Editing an antibody Fv against a Sphingomonadales DUF3592 domain-containing protein

The target was a DUF3592 domain-containing protein from Sphingomonadales: MMKLSKAWMPAFALAIGAVAAPAVAHHSFAMFDRSEEKTITGVVGKFAWTNPHVMIDMSVKDKQGNSARYRIESASVNILMREGWRVGAIKSGDRITVVYNPLKDGRRGGLLVKVRLADGTVLNG

The starting Fv, with heavy (HC) and light (LC) chains each numbered sequentially: VH: QVQLVQSGAEVKKPGSSVKVSCKASGGSFSSYGISWVRQAPGQGLEWMGRIILYRDRINYAQKFQGRVTITADKSTSTAYMELSSLRSEDTAVYYCARYRVDLSSPDNYIDYWGQGTLVTVSS VL: DIQMTQSPSSVSASVGDRVTITCRASQGIEKNVAWYQQTPGKAPKLLIYAGSNLYSGVPSRFSGSGSGTDFTLTISSLQPEDFATYYCQQTFEVPFTFGPGTKVDIK

Predicted complex (target, then binder):
């Protein structure tokens, strides 16, 4: 059994992302500040279990009580399955806590480090 | 009223296994998680693991990984905990415990406890 | 794993006393703490969940407070049936670890 922790296969991101319109930047970790971790807690809007990247869209209340939308990018389906994820791990309406590496340009979102589910389960990105 | 009724006390030899049952009644078995918690004589509570049936989710404390197996049978509303390779240090009361899983409000507290099952491991 | 500590390990108190028990988590767990009471020979029972919510049927002399890493269980006026051991538990992430317990003894 091979761990896709040859997940520098994030290098894989280039092959996959290169086929998409925002491909080059989307397949590069350069857009994320990998030295910083931020944490948000919110409600899942959409959990997209697809290649080349699994995506989490979620709503987070800001300090004024207004909802803000975050988009969290993760690895491919194959990589996450080797980390213990399964389809249906996260569903719309779930309240989750996400640790992520933020986007350098300040947009809401980033690269998944880990998620804690409401039932106490921790899944690594 | 929710009730968790456990199997009776057992005396075991070192190196053997024990399987404790926990039958739930008075509530939906599949809507909750079941945790297993043990307490050695004169000692505190030690969380061993849990099962959540409706999400096919099982987790073990690292200390017990490889020796504990938690299962459940939905048709009989019964959870099981099996501990293998028993040692004298495994002498304890073993509790099953129900906790509510609310995915919109993450709070995994135990609301009902079984009566406990004394497992004595001695030569 | 998240470690839970409790203070004091034991306390001697009289009926009518105010008793305060503290619990500390090794990392932030928001308000995800439950408190349990255990009398000798019996299974534990729930007192407080989500840090401060009183469980149904529990007397109002019990209260919980705190957030983040520091949590407190308070018994405002100790009654004879309150002499027991009290445990906190973090309910934030698996493994859902317990504190070591605080024994409340009659003085």

All structures and effects on binding described here were computed, not measured.

Step 1 was LC F92L, and its predicted effect was strongly unfavorable for binding. In the starting design, which served as the first template, LC F92 of CDR-L3 lay against target R116 and hydrogen bonded to it through the backbone. The leucine variant could not be placed on the target with confidence, so its contacts were unknown. A flat aromatic ring may suit the arginine side chain in a way that a branched aliphatic group does not. The edit was dropped.

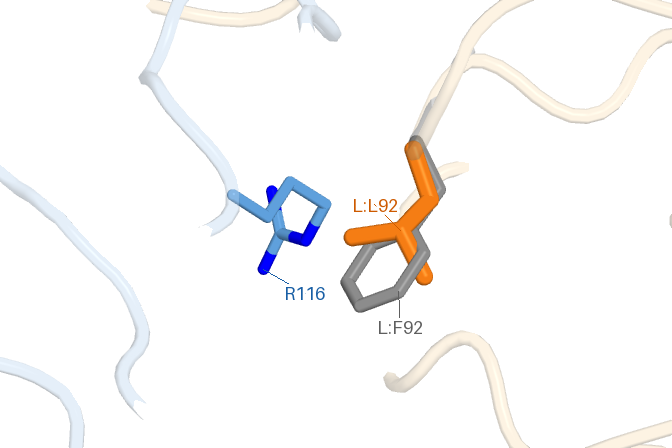
LC F92L near target R116, overlaid on the template's pose, with the old side chain in gray, the new one in orange and the target in blue. Each close-up shows one of several predicted models, with close polar atoms joined by dashes; the text counts only contacts that most of the models share.

Step 2 assessed HC D102S with LC V94I/F96L, and modelled binding was weaker than that of the template. HC D102 had only grazed target A118. LC V94 and LC F96 had both rested on target G120, and LC V94 also shared a backbone hydrogen bond with it. No reliable pose emerged for the variant. Glycine lets neighbors approach closely, so reshaping the side chains around it may have spoiled the fit, but none of the three edits could be singled out. The template stood.

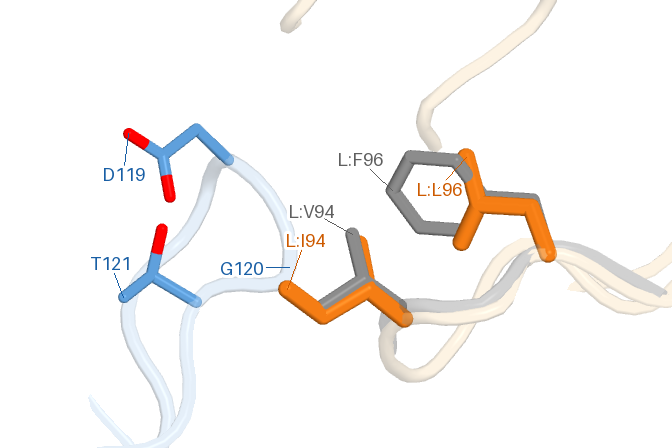
LC V94I/F96L overlaid on the template's pose, with target D119, G120 and T121.

After LC F96A in step 3, the predicted affinity for the target was much lower. The edit removed the ring that had covered target G120, and the variant had no dependable binding position. Since glycine offers no side chain, the binder probably has to supply the bulk at this spot, and a methyl group would fall well short. LC F96 was retained.

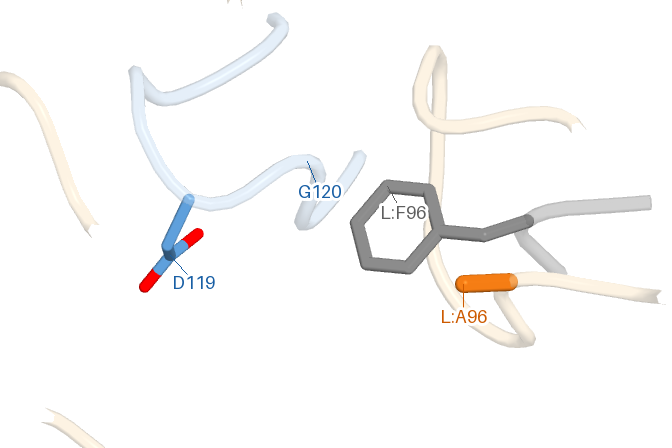
LC F96A with target D119 and G120.

In step 4, the LC F92R/F96I mutant looked like a setback in the predictions. It gave up both CDR-L3 rings, one against target R116 and the other against target G120, and its placement was too uncertain to read new contacts from. An arginine at LC 92 could have repelled target R116, while isoleucine lacks the broad face of phenylalanine. The step did not separate these possibilities, and neither edit was kept.

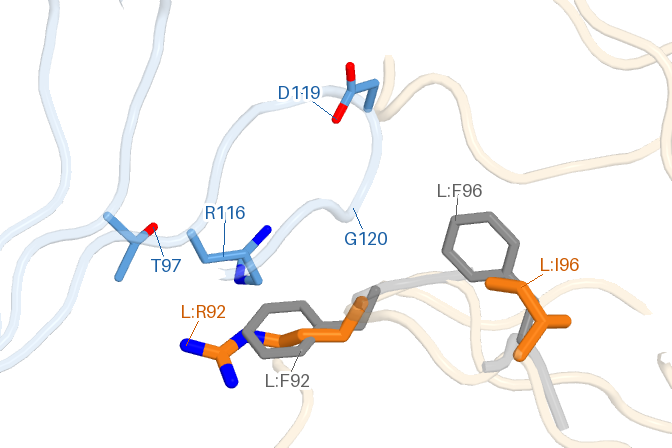
LC F92R/F96I overlaid on the template's pose, with target T97, R116, D119 and G120.

The HC I52T/L103I variant of step 5 was predicted to bind about as tightly as the template. In CDR-H2, threonine sat against target D119 as isoleucine had. In CDR-H3, HC L103 had made a backbone hydrogen bond with target R95, whereas HC I103 only brushed target G93, D94 and R95. Elsewhere, HC R55 came near the like charge of target K91, and LC E93 stopped leaning on target R116. These apparent losses did not explain the level outcome. The template was left as it was.

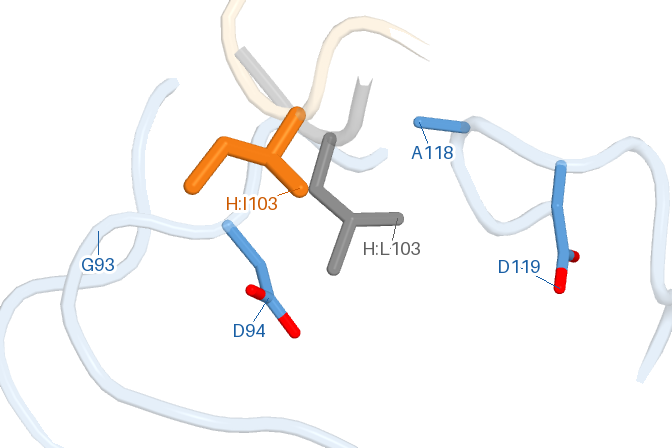
HC L103I with target G93, D94, A118 and D119.

Step 6 was LC F92Y, and its computed effect was favorable for binding. Tyrosine kept both the packing against target R116 and the backbone hydrogen bond to it. No new contact appeared, and HC L103 lost its backbone hydrogen bond with target R95, so the contacts did not account for the gain. One reading is that tyrosine preserved the aromatic face while offering a more polar edge to a charged neighbor. This variant became the template.

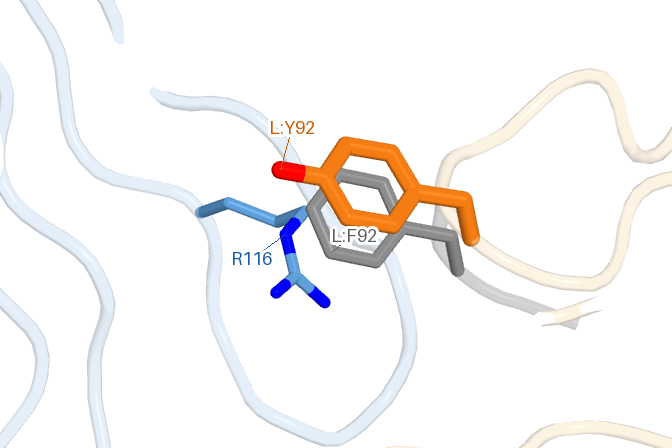
LC F92Y with target R116.

Step 7 examined HC S105H, whose predicted binding was on par with that of the template. Neither serine nor histidine at this CDR-H3 position held a lasting contact with the target. The larger side chain seemed to be tolerated because it had little to do at the interface. The edit was not carried forward.

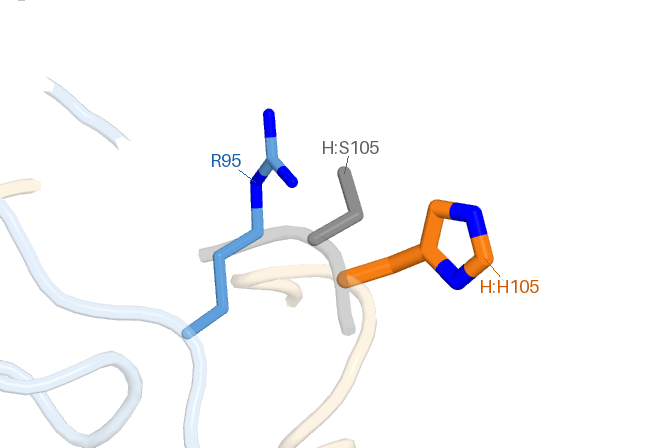
HC S105H with target R95.

After LC Y92R in step 8, the modelled affinity was far lower. The tyrosine had lain against target R116 and bonded to it through the backbone, and no trustworthy pose was found with arginine in its place. Losing the ring and bringing two positive charges together could both have contributed. Since uncharged leucine had also fared badly here, a preference for an aromatic side chain was the simplest reading. The template kept LC Y92.

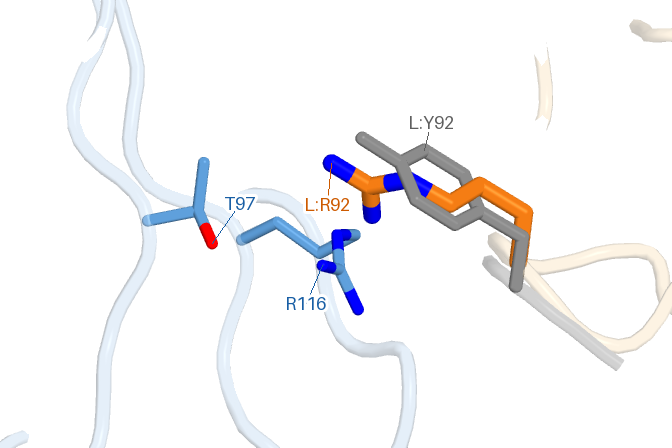
LC Y92R overlaid on the template's pose, with target T97 and R116.

In step 9, the HC R55E mutant looked like a large loss in predicted binding. HC R55 of CDR-H2 had formed a salt bridge with target D94 while sitting near the positive charge of target K91. A glutamate might have suited the lysine, but it would also have replaced the salt bridge with two facing carboxylates. The variant could not be positioned reliably, so it remained an inference that the pairing with target D94 mattered more. The edit was discarded.

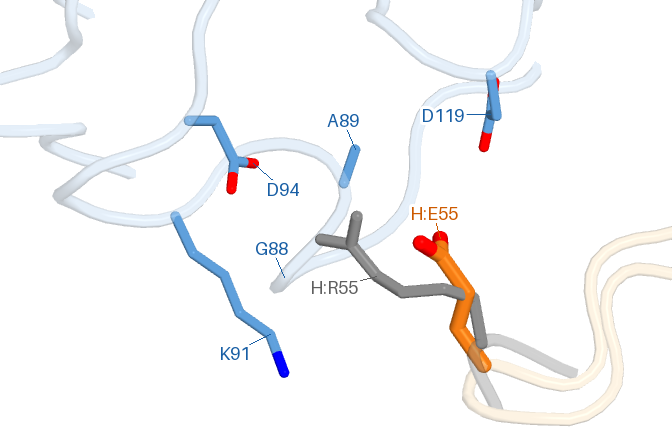
HC R55E overlaid on the template's pose, with target G88, A89, K91, D94 and D119.

The HC L103S/S105T variant of step 10 was predicted to bind more tightly than the template. HC L103 had been only in glancing contact with target R95 and A118, and with serine there the backbone hydrogen bond to target R95 returned. HC T105 lightly touched target A118, where the serine before it had made no stable contact. Target R116 also picked up a salt bridge from LC E30 and a hydrogen bond from LC Y92, while packing was lost between HC R57 and target D119 and between LC E93 and target R116. A smaller residue at HC 103 may have let the loop settle against the target strand, though neither edit was tested alone. Both went into the template.

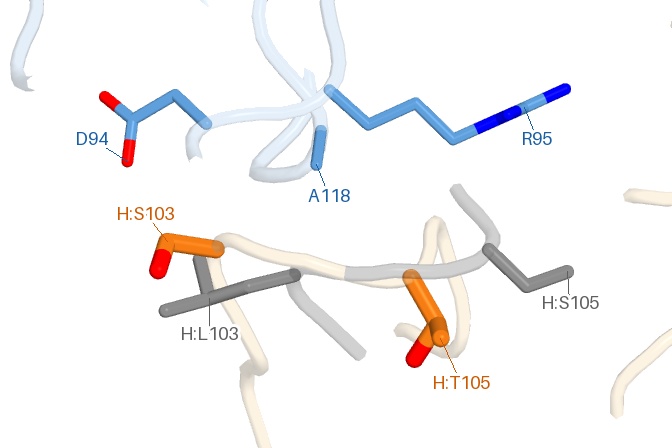
HC L103S/S105T with target D94, R95 and A118.

Step 11 was LC F96N, and its predicted effect was unfavorable for binding. Phenylalanine had rested on target G120, whereas the smaller, polar asparagine made no persistent contact with the target. This agreed with the alanine result and with the combined edits that had put leucine or isoleucine here, suggesting that a large ring was needed to reach the glycine. The template did not change.

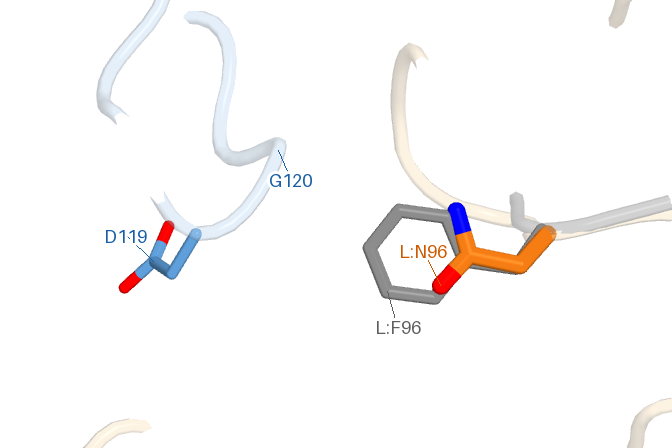
LC F96N with target D119 and G120.

Step 12 assessed HC I52H, and computed binding was weaker than that of the template. Histidine still lay against target D119, and the contact changes were elsewhere. The hydrogen bonds from HC S103 to target R95 and from LC Y92 to target R116 disappeared, although LC E93 regained its contact with target R116 and HC R55 no longer sat close to target K91. Threonine had been tolerated here as part of a pair of edits, so the bulk of the ring seemed a likelier cause than its polarity, perhaps through a small shift of the whole interface. HC I52 stayed.

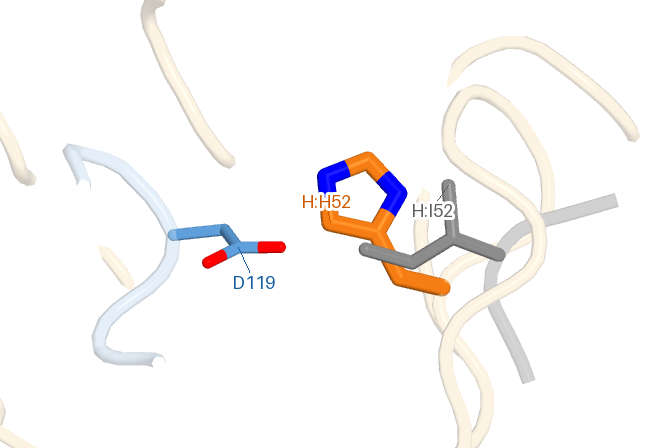
HC I52H with target D119.

After HC S30D/L53P in step 13, the expected affinity was about the same. Neither HC 30 in CDR-H1 nor HC 53 in CDR-H2 engaged the target consistently, before or after. HC R55 lost both its salt bridge with target D94 and its closeness to target K91, HC V101 came off target D119, and LC E93 gained contact with target R116. These changes may have offset one another. They also suggested that the cost of HC R55E had involved more than a missing salt bridge, possibly repulsion from the added negative charge. The pair was not adopted.

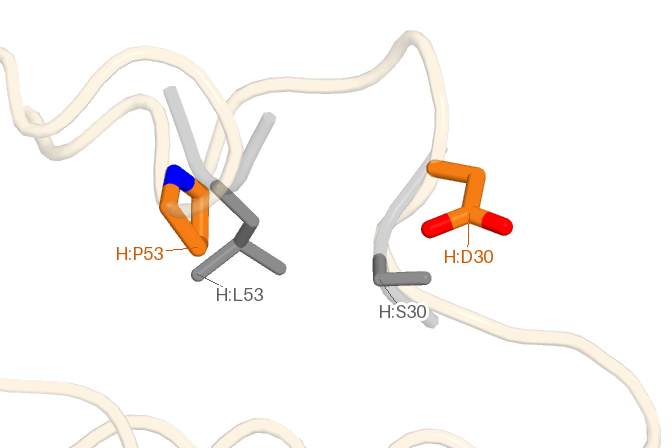
HC S30D/L53P, with the template overlaid on the variant's pose and no target residue near enough to be drawn.

In step 14, the mutant combining HC Y99S/S104T with LC T91G looked like an improvement in predicted binding. HC 99 and LC 91 had no lasting target contact in either form. HC T104 skimmed target G93 as well as target R95 and A118, which the serine had already brushed. In CDR-H2, HC R50 gained packing against target D119 and lost its hydrogen bond to target T121, which now bonded with HC N59. Trimming two side chains that did not touch the target may have let the loops sit differently, but the gain could not be assigned to any one edit. All three were kept.

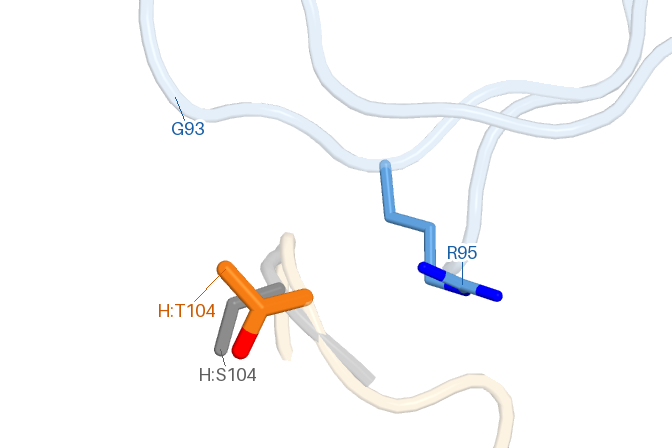
HC S104T with target G93 and R95.

The best design overall was that of step 14, which carried HC Y99S/L103S/S104T/S105T and LC T91G/F92Y. It was predicted to bind far better than the starting design, with moderate confidence in the modelled interface.

Its sequence was: VH: QVQLVQSGAEVKKPGSSVKVSCKASGGSFSSYGISWVRQAPGQGLEWMGRIILYRDRINYAQKFQGRVTITADKSTSTAYMELSSLRSEDTAVYYCARSRVDSTTPDNYIDYWGQGTLVTVSS VL: DIQMTQSPSSVSASVGDRVTITCRASQGIEKNVAWYQQTPGKAPKLLIYAGSNLYSGVPSRFSGSGSGTDFTLTISSLQPEDFATYYCQQGYEVPFTFGPGTKVDIK

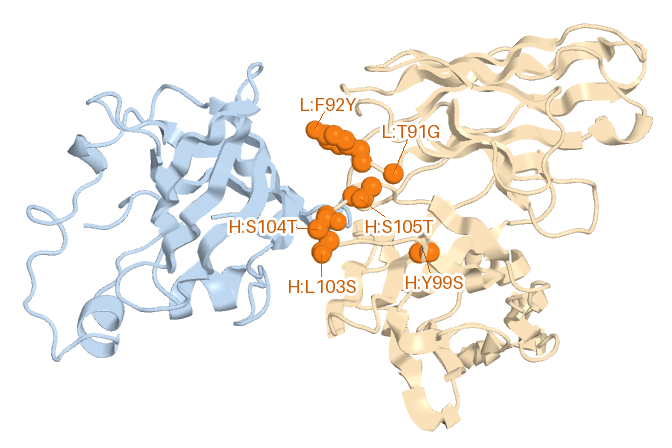
The whole final complex, with the target in pale blue, the binder in pale orange and the side chains that differ from the start as orange spheres.

The predictions favored a binder that gripped the target stretch from R116 to V122. Target D119 was the center, held by salt bridges from HC R50 and HC R57 and flanked by HC I52 and HC N108. Beside it, HC N108 bonded to the backbone of target A118, HC P106 lay against that alanine, and HC N59 bonded to target T121. Target G120 took a backbone hydrogen bond from LC V94 and was best served by phenylalanine at LC 96. Target R116 paired with LC E30 and favored an aromatic residue at LC 92, with tyrosine ahead of phenylalanine. Several of these contact residues were never edited, so their importance was inferred from the structure alone.

Along target G93 to R95, the predictions favored arginine at HC 55 facing target D94, and a CDR-H3 backbone able to bond with target R95. Small polar residues at HC 103 to 105 and smaller ones at HC 99 and LC 91 were favored too, though only tested in combinations. The changes to avoid, on the same computed evidence, were non-aromatic residues at LC 92 or LC 96, a negative charge at HC 55 and a histidine at HC 52.